A binder for this site on the DUF2019 domain-containing protein from Eubacteriales faces a mixed chemical problem. The target presents nonpolar side chains (I95, F98, M102), tyrosines that can both pack and hydrogen bond (Y27, Y34), and charged groups (E22, K28, R93, K101). Covering nonpolar surface releases ordered water, but burying a polar group costs energy unless it finds a new partner.

The target sequence is: MEQVQRLIEEFITACMRLQESEEAGDYKTTNLQYDKLKKIRANLRTIGKHAFEEIIPLISNENIYVRYNAAFSIIPIEPEKARNTLNEIANSRGIIAFTSKMTLQEWDNGNLKFD

The starting design, an 88-residue minibinder, is: MSKLKKKFKNPKFGFYFKMLEAAVDYLEKEVEEVGEDEELDEAVEKIDDKVEDVAENITDEDEIDKALFKLLTEAVGVIDDYKEKKKQ

Computed backbone of the complex, before any changes:
């Protein structure tokens, strides 16, 4: 349980660093944070379904990058919640809103890739 | 193959290139659909001109990605402003 809590905290931190790097135009750091999120998801899956499900509450986090990445992560297990959250983000402004729009389009086209 | 991929000599296509491609494609479709929004047409032409300039004049991989991020920011800004305009 401490391990799961630590991974969720790392997830939130990676999302916040993703926001900082994207706003600064630091594409290398941005790519590193997306890779880190992929590893965090893999670690949670290895622990078990209950651990991965601890991402779900993050779709209500105050940070839009946390909400986006949580929604993306839970598509396979909570598709309705994921879609609703991605739609809400897509209606906002900025690159992350456009990223959410692209994610929805790729999902609807059957082209979305999951790790 | 998209029009954007044809403009670039270096075929490495990172995250920001894919995002810019989608943003430009969205804007070009809106120009065609709307037909007579001079402000939108001018904004899209400026972005297209800057994309062409980057494609022709920047060959360093890191400088290309930096330039693509700046263009993406600008393109998303145009998209956001246009969506706000439609709400009145």
């Amino acid at each position: 349980m401490e391990q799961v809590q630590r991974l969720i905290e790392e997830f939130i931190t990676a999302c916040m660093r993703l926001q900082e790097s994207e706003e600064a135009g630091d594409y290398k750091t941005t790519n590193l944070q997306y890779d880190k999120l992929k590893k965090i998801r893999a670690n949670l899956r290895t622990i078990g379904k209950h651990a991965f499900e601890e991402i779900i509450p993050l779709i209500s986090n105050e940070n839009i990058y946390v909400r986006y990445n949580a929604a993306f992560s839970i598509i396979p297990i909570e598709p309705e919640k994921a879609r609703n959250t991605l739609n809400e983000i897509a209606n906002s402004r900025g690159i992350i809103a456009f990223t959410s729009k692209m994610t929805l389009q790729e999902w609807d086209n059957g082209n979305l890739k999951f790790d | 193959m998209s029009k954007l991929k044809k403009k670039f000599k270096n075929p490495k296509f990172g995250f920001y290139f894919k995002m810019l491609e989608a943003a430009v494609d969205y804007l070009e479709k809106e120009v065609e659909e709307v037909g007579e929004d001079e402000e939108l047409d001018e904004a899209v032409e400026k972005i297209d001109d800057k994309v062409e300039d980057v494609a022709e004049n920047i060959t360093d991989e890191d400088e290309i990605d930096k330039a693509l991020f700046k263009l993406l920011t600008e393109a998303v800004g145009v998209i956001d402003d246009y969506k706000e305009k439609k709400k009145q």

The binder meets the target with its second and fourth helices. Each mutant below is compared with the template, the best design up to that point, and every swap is in the binder. All structures, and all gains, losses and ties, are estimates from computation rather than measurements.

D65N leaves predicted binding essentially unchanged. Binder D65, on helix 4, lies against target Y27, and asparagine does the same. The two side chains are nearly identical in shape, so this contact seems not to need the negative charge. The starting design remains the template.

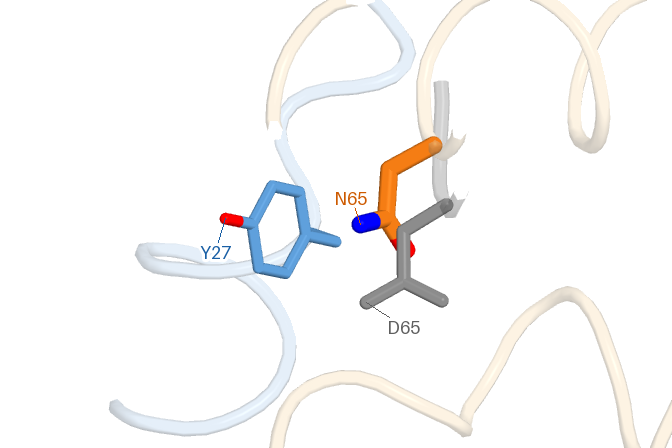
D65N beside target Y27, with the old side chain in gray, the new one in orange and target residues in blue. Only one of the repeated predictions is pictured each time, with dashes for its possible hydrogen bonds; the text counts only contacts that most of the models share.

A22L+D81G is predicted to be neutral. On helix 2, binder A22 touches target F98 and M102, whereas leucine keeps only M102. On helix 4, glycine gives up the salt bridge from D81 to target R93, but binder E84 takes over as the arginine's partner, which may cushion the loss. Binder F69 and L72 also lose contact with target I95. Opposing effects could be hidden in this tie, and neither swap is kept.

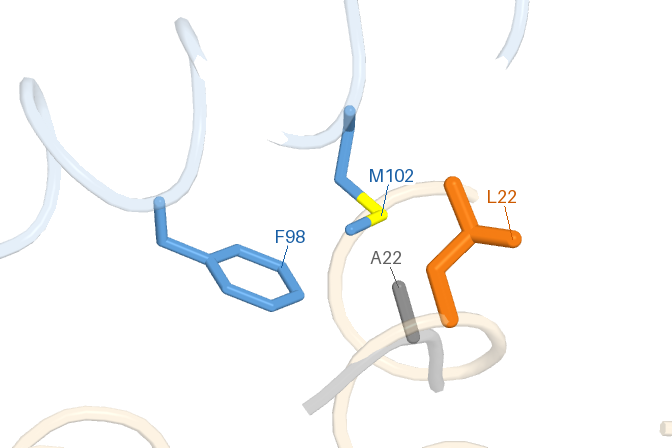
A22L with target F98 and M102.

With A23G, predicted binding is reduced. The methyl group of binder A23, on helix 2, rests on the ring of target F98, which glycine hardly reaches. The likely cost is that small nonpolar contact, perhaps along with some helix stability, since glycine makes the backbone more flexible. Alanine stays.

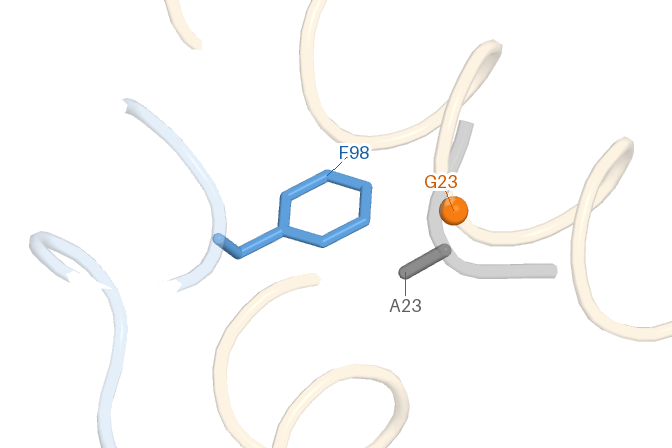
A23G with target F98.

D80E+D81E is strongly disfavored by the calculation. In the template, binder D80 lies against target R93 and hydrogen bonds to the backbone of target G94, while D81 pairs with the charge of R93. The mutant cannot be placed reliably on the target, so its contacts are unknown. Glutamate keeps the charge but adds a methylene, suggesting that reach matters at this target loop, although we cannot tell which swap is responsible. Both are dropped.

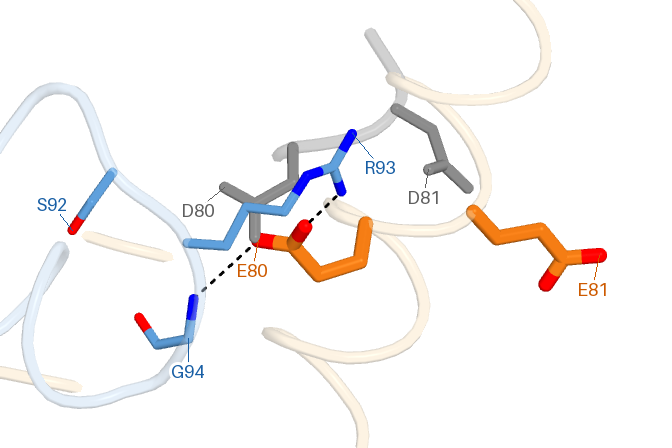
D80E+D81E at the target loop of S92, R93 and G94.

For F13E+L68V, the predicted effect is positive. Binder position 13 is in a loop and position 68 is on helix 4, and neither makes a lasting contact with the target before or after. Direct contacts therefore do not explain the gain, which might arise from how the binder holds its own shape. This mutant becomes the template.

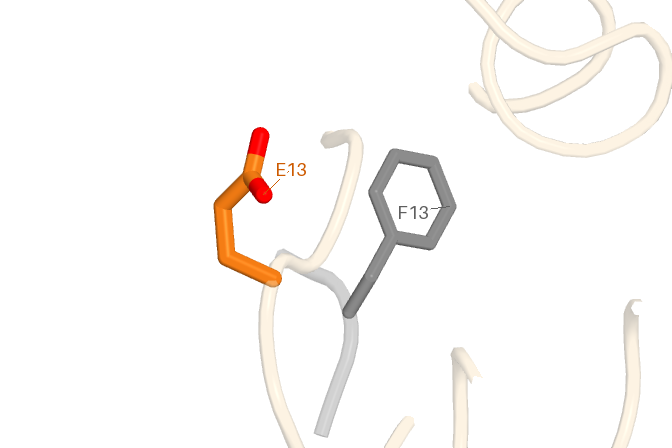
F13E, with no target residue near enough to be drawn.

Y16F+D80N makes predicted binding much weaker. In the current template, binder Y16 on helix 2 lies against target Y27 and T30 and hydrogen bonds to target E22, rather than to T30 as it did at the start. Phenylalanine lacks the hydroxyl for that bond, while asparagine removes the charge that D80 holds near target R93 and G94. The model finds no trustworthy binding arrangement. Either small chemical change could be the cause, and neither is retained.

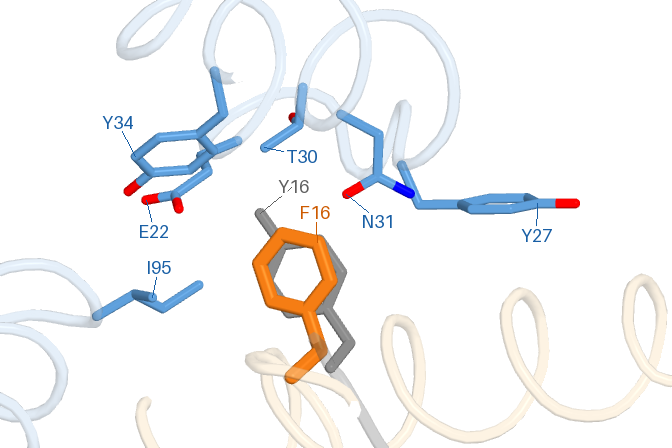
Y16F among target E22, Y27, T30, N31, Y34 and I95.

F15R is predicted to be beneficial. Binder F15, on helix 2, lies against target Y34. Arginine preserves that contact and adds a hydrogen bond to the tyrosine, while binder L72 loses touch with target I95. A long side chain with a flat, polar tip plausibly suits a partner that has both a ring and a hydroxyl. R15 joins the template.

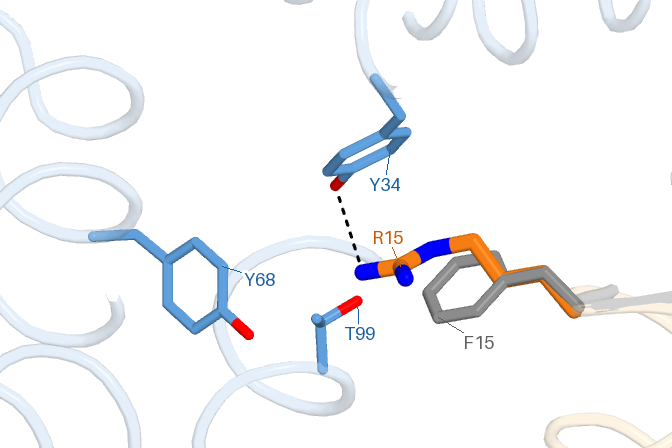
F15R with target Y34, Y68 and T99.

After A22G, predicted binding is about the same. Glycine only grazes target F98 and M102, both of which the alanine contacts. Elsewhere, binder M19 loses F98, binder Y26 settles against target K101, and binder K83 no longer sits near the like charge of K101. These shifts may offset one another. The template keeps A22.

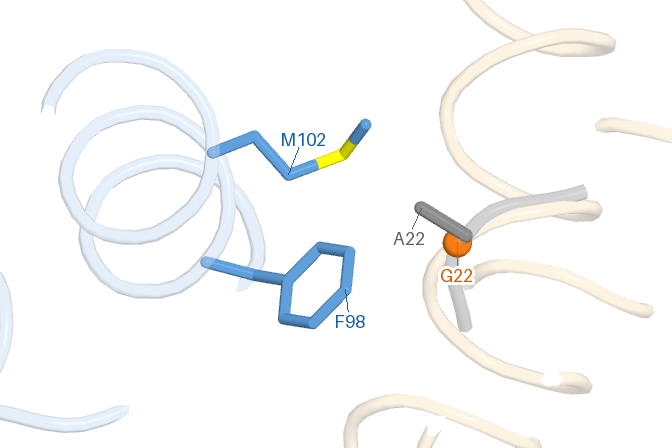
A22G with target F98 and M102.

N10K+T73A is favored by the calculation. Binder position 10, in a loop, has no persistent target contact as either residue, and position 73 on helix 4 only brushes target I95 in both forms. Binder Y16 also loses its contact with target T30. None of this accounts for the gain. Alanine is a better helix former than threonine, but that is only a possible contribution, since the swaps come together. Both enter the template.

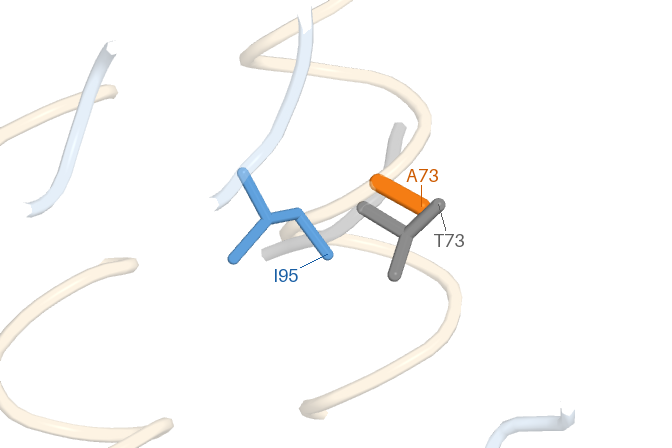
T73A with target I95.

For R15M+D62W, the predicted effect is negative. Methionine still lies against target Y34, as R15 does in this template, where its hydrogen bond is no longer seen. On helix 4, tryptophan replaces the salt bridge from binder D62 to target K28 with packing against Y27 and K28. Binder Y16 regains target T30, and the backbone of binder D80 gains a hydrogen bond to target R93. Added contact evidently does not guarantee a better design. The lost charge pair is a plausible cause, though R15M may contribute, and the template stands.

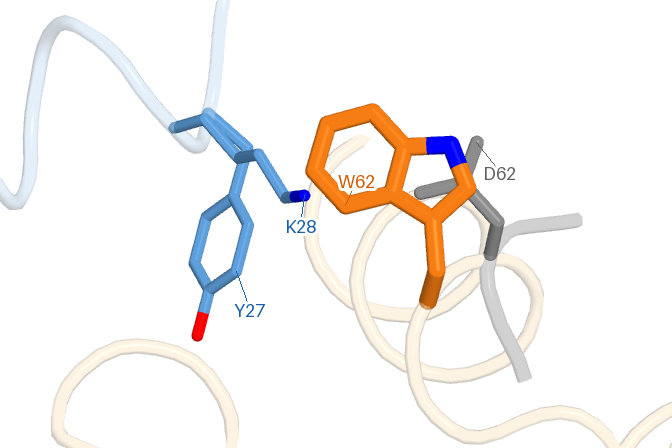
D62W with target Y27 and K28.

R15K+F69H gives weaker predicted binding. Lysine keeps both the positive charge and the contact with target Y34. Binder F69, on helix 4, spans target E22, G25 and I95, whereas histidine stays on G25, hydrogen bonds to the backbone of E22 and lets go of I95. A polar bond may be poor compensation for that nonpolar coverage, although lysine could also be an imperfect substitute for arginine. Neither swap is adopted.

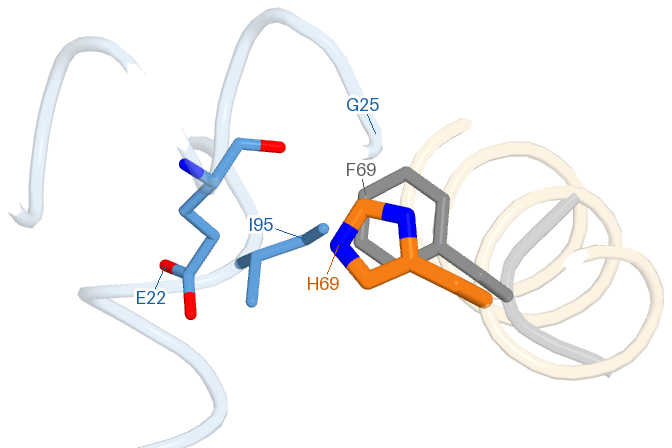
F69H with target E22, G25 and I95.

L72N is predicted to be deleterious. In this template, binder L72 on helix 4 has no stable target contact, and neither does asparagine. Other residues shift, however: binder F69 leaves target I95, binder M19 moves from target T99 to I95, Y16 picks up target T30, and the D80 backbone bonds to target R93. Leucine may support the side chains that form the interface, a job for which polar asparagine, a poor helix former, is ill suited. L72 is retained.

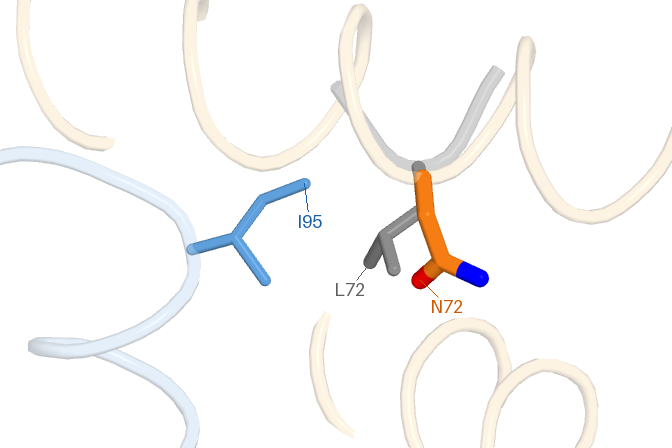
L72N with target I95.

With D62V+F69T, predicted binding is greatly reduced. Valine cannot form the salt bridge to target K28 and only skims Y27. Threonine reaches target G25 but not E22 or I95, and binder I79 comes away from target F98. Helix 4 thus loses both a charge pair and nonpolar packing, and two beta-branched residues may also destabilize it. The damage cannot be apportioned between the swaps, and both are discarded.

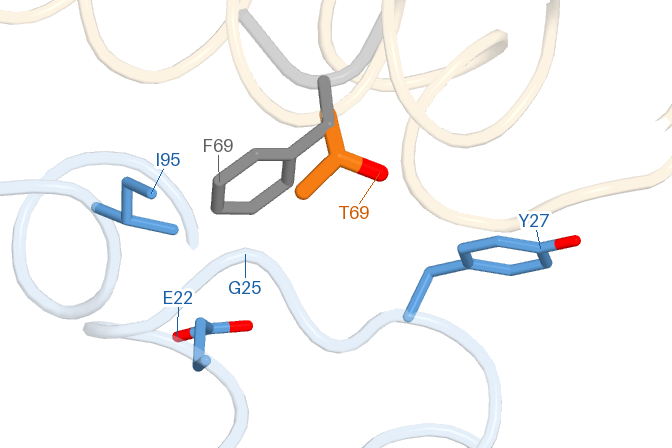
F69T with target E22, G25, Y27 and I95.

Y16L+I79M has a large negative predicted effect. Leucine still touches target Y27 but loses both the packing and the hydrogen bond that binder Y16 makes with target E22. On helix 4, methionine contacts target F98 just as isoleucine does. The contacts point toward position 16, without clearing I79M. The template is unaltered.

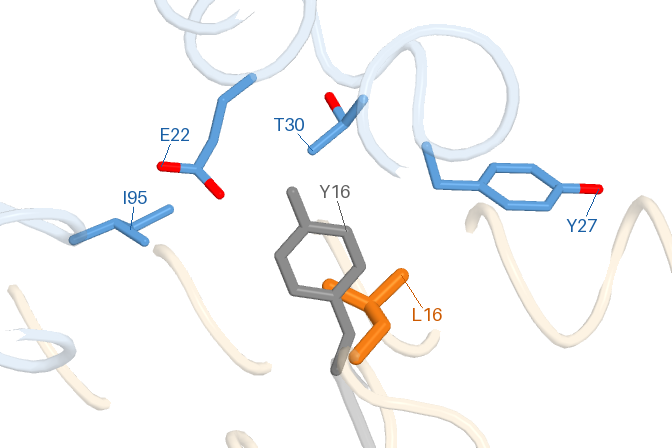
Y16L with target E22, Y27, T30 and I95.

A22G, now on the template carrying N10K+T73A, is again predicted to be neutral. Glycine once more makes only glancing contact with target F98 and M102. Compare binder position 23, where the same swap is disfavored: neighboring alanines that touch the same ring need not matter equally. A22 stays in place.

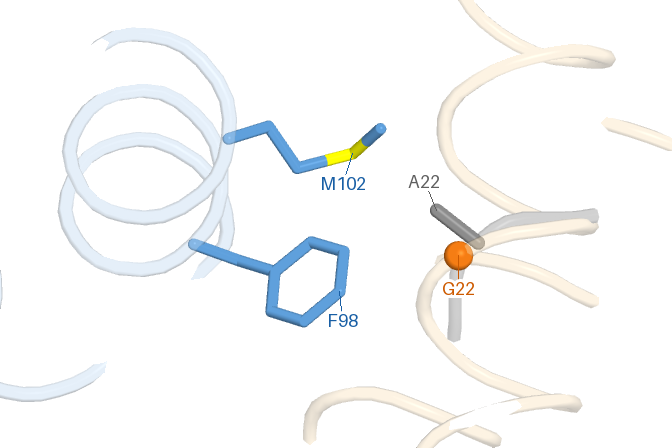
A22G with target F98 and M102.

Y16K+K18F makes predicted binding far weaker. Lysine at binder position 16 loses target E22, despite its complementary charge, and only brushes Y27 and N31. On helix 2, binder K18 scarcely reaches target M102, while phenylalanine lies against M102 and E106. Binder F69 trades target I95 for T30, and the D80 backbone bonds to target R93. The new aromatic contact seems unable to make up for the missing tyrosine, though it could itself be disruptive. Both swaps are set aside.

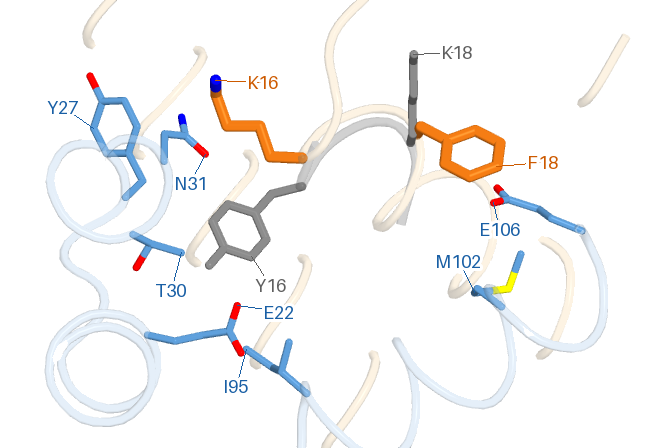
Y16K+K18F with target E22, Y27, T30, N31, I95, M102 and E106.

The best design overall carries N10K+F13E+F15R+L68V+T73A. Its predicted binding is much stronger than that of the starting design, and its interface is modelled with confidence. Of these swaps, only F15R makes a steady target contact.

Its sequence is: MSKLKKKFKKPKEGRYFKMLEAAVDYLEKEVEEVGEDEELDEAVEKIDDKVEDVAENITDEDEIDKAVFKLLAEAVGVIDDYKEKKKQ

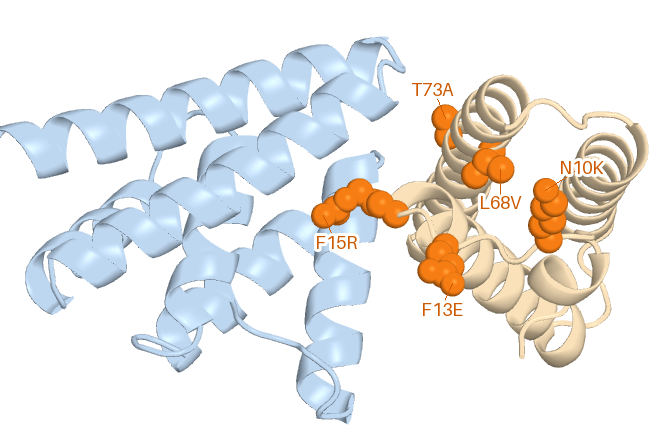
The whole final complex, with the target in pale blue, the binder in pale orange and the side chains that differ from the start as orange spheres.

For this target, the predictions favor a nonpolar center with well-placed polar groups around it. Binder M19, A23, V76 and I79 cover target F98, while F69 and V76 cover target I95. Arginine is preferred over phenylalanine at binder position 15, against target Y34. Tyrosine at 16 offers a ring to target Y27 and a hydroxyl to target E22, and aspartates at binder 62 and 80 engage target K28 and the R93–G94 loop. Every mutant that alters Y16, D62, F69 or D80 is disfavored, although each also carries a second swap.

Binder positions 22 and 65 appear more tolerant, as does 81, perhaps because E84 can stand in. The calculations argue against glycine at 23, asparagine at 72, lengthening both aspartates at 80 and 81, and giving up the aromatic residues at 16 and 69. They also favor attention to residues outside the contact surface, which can shift predicted binding in either direction.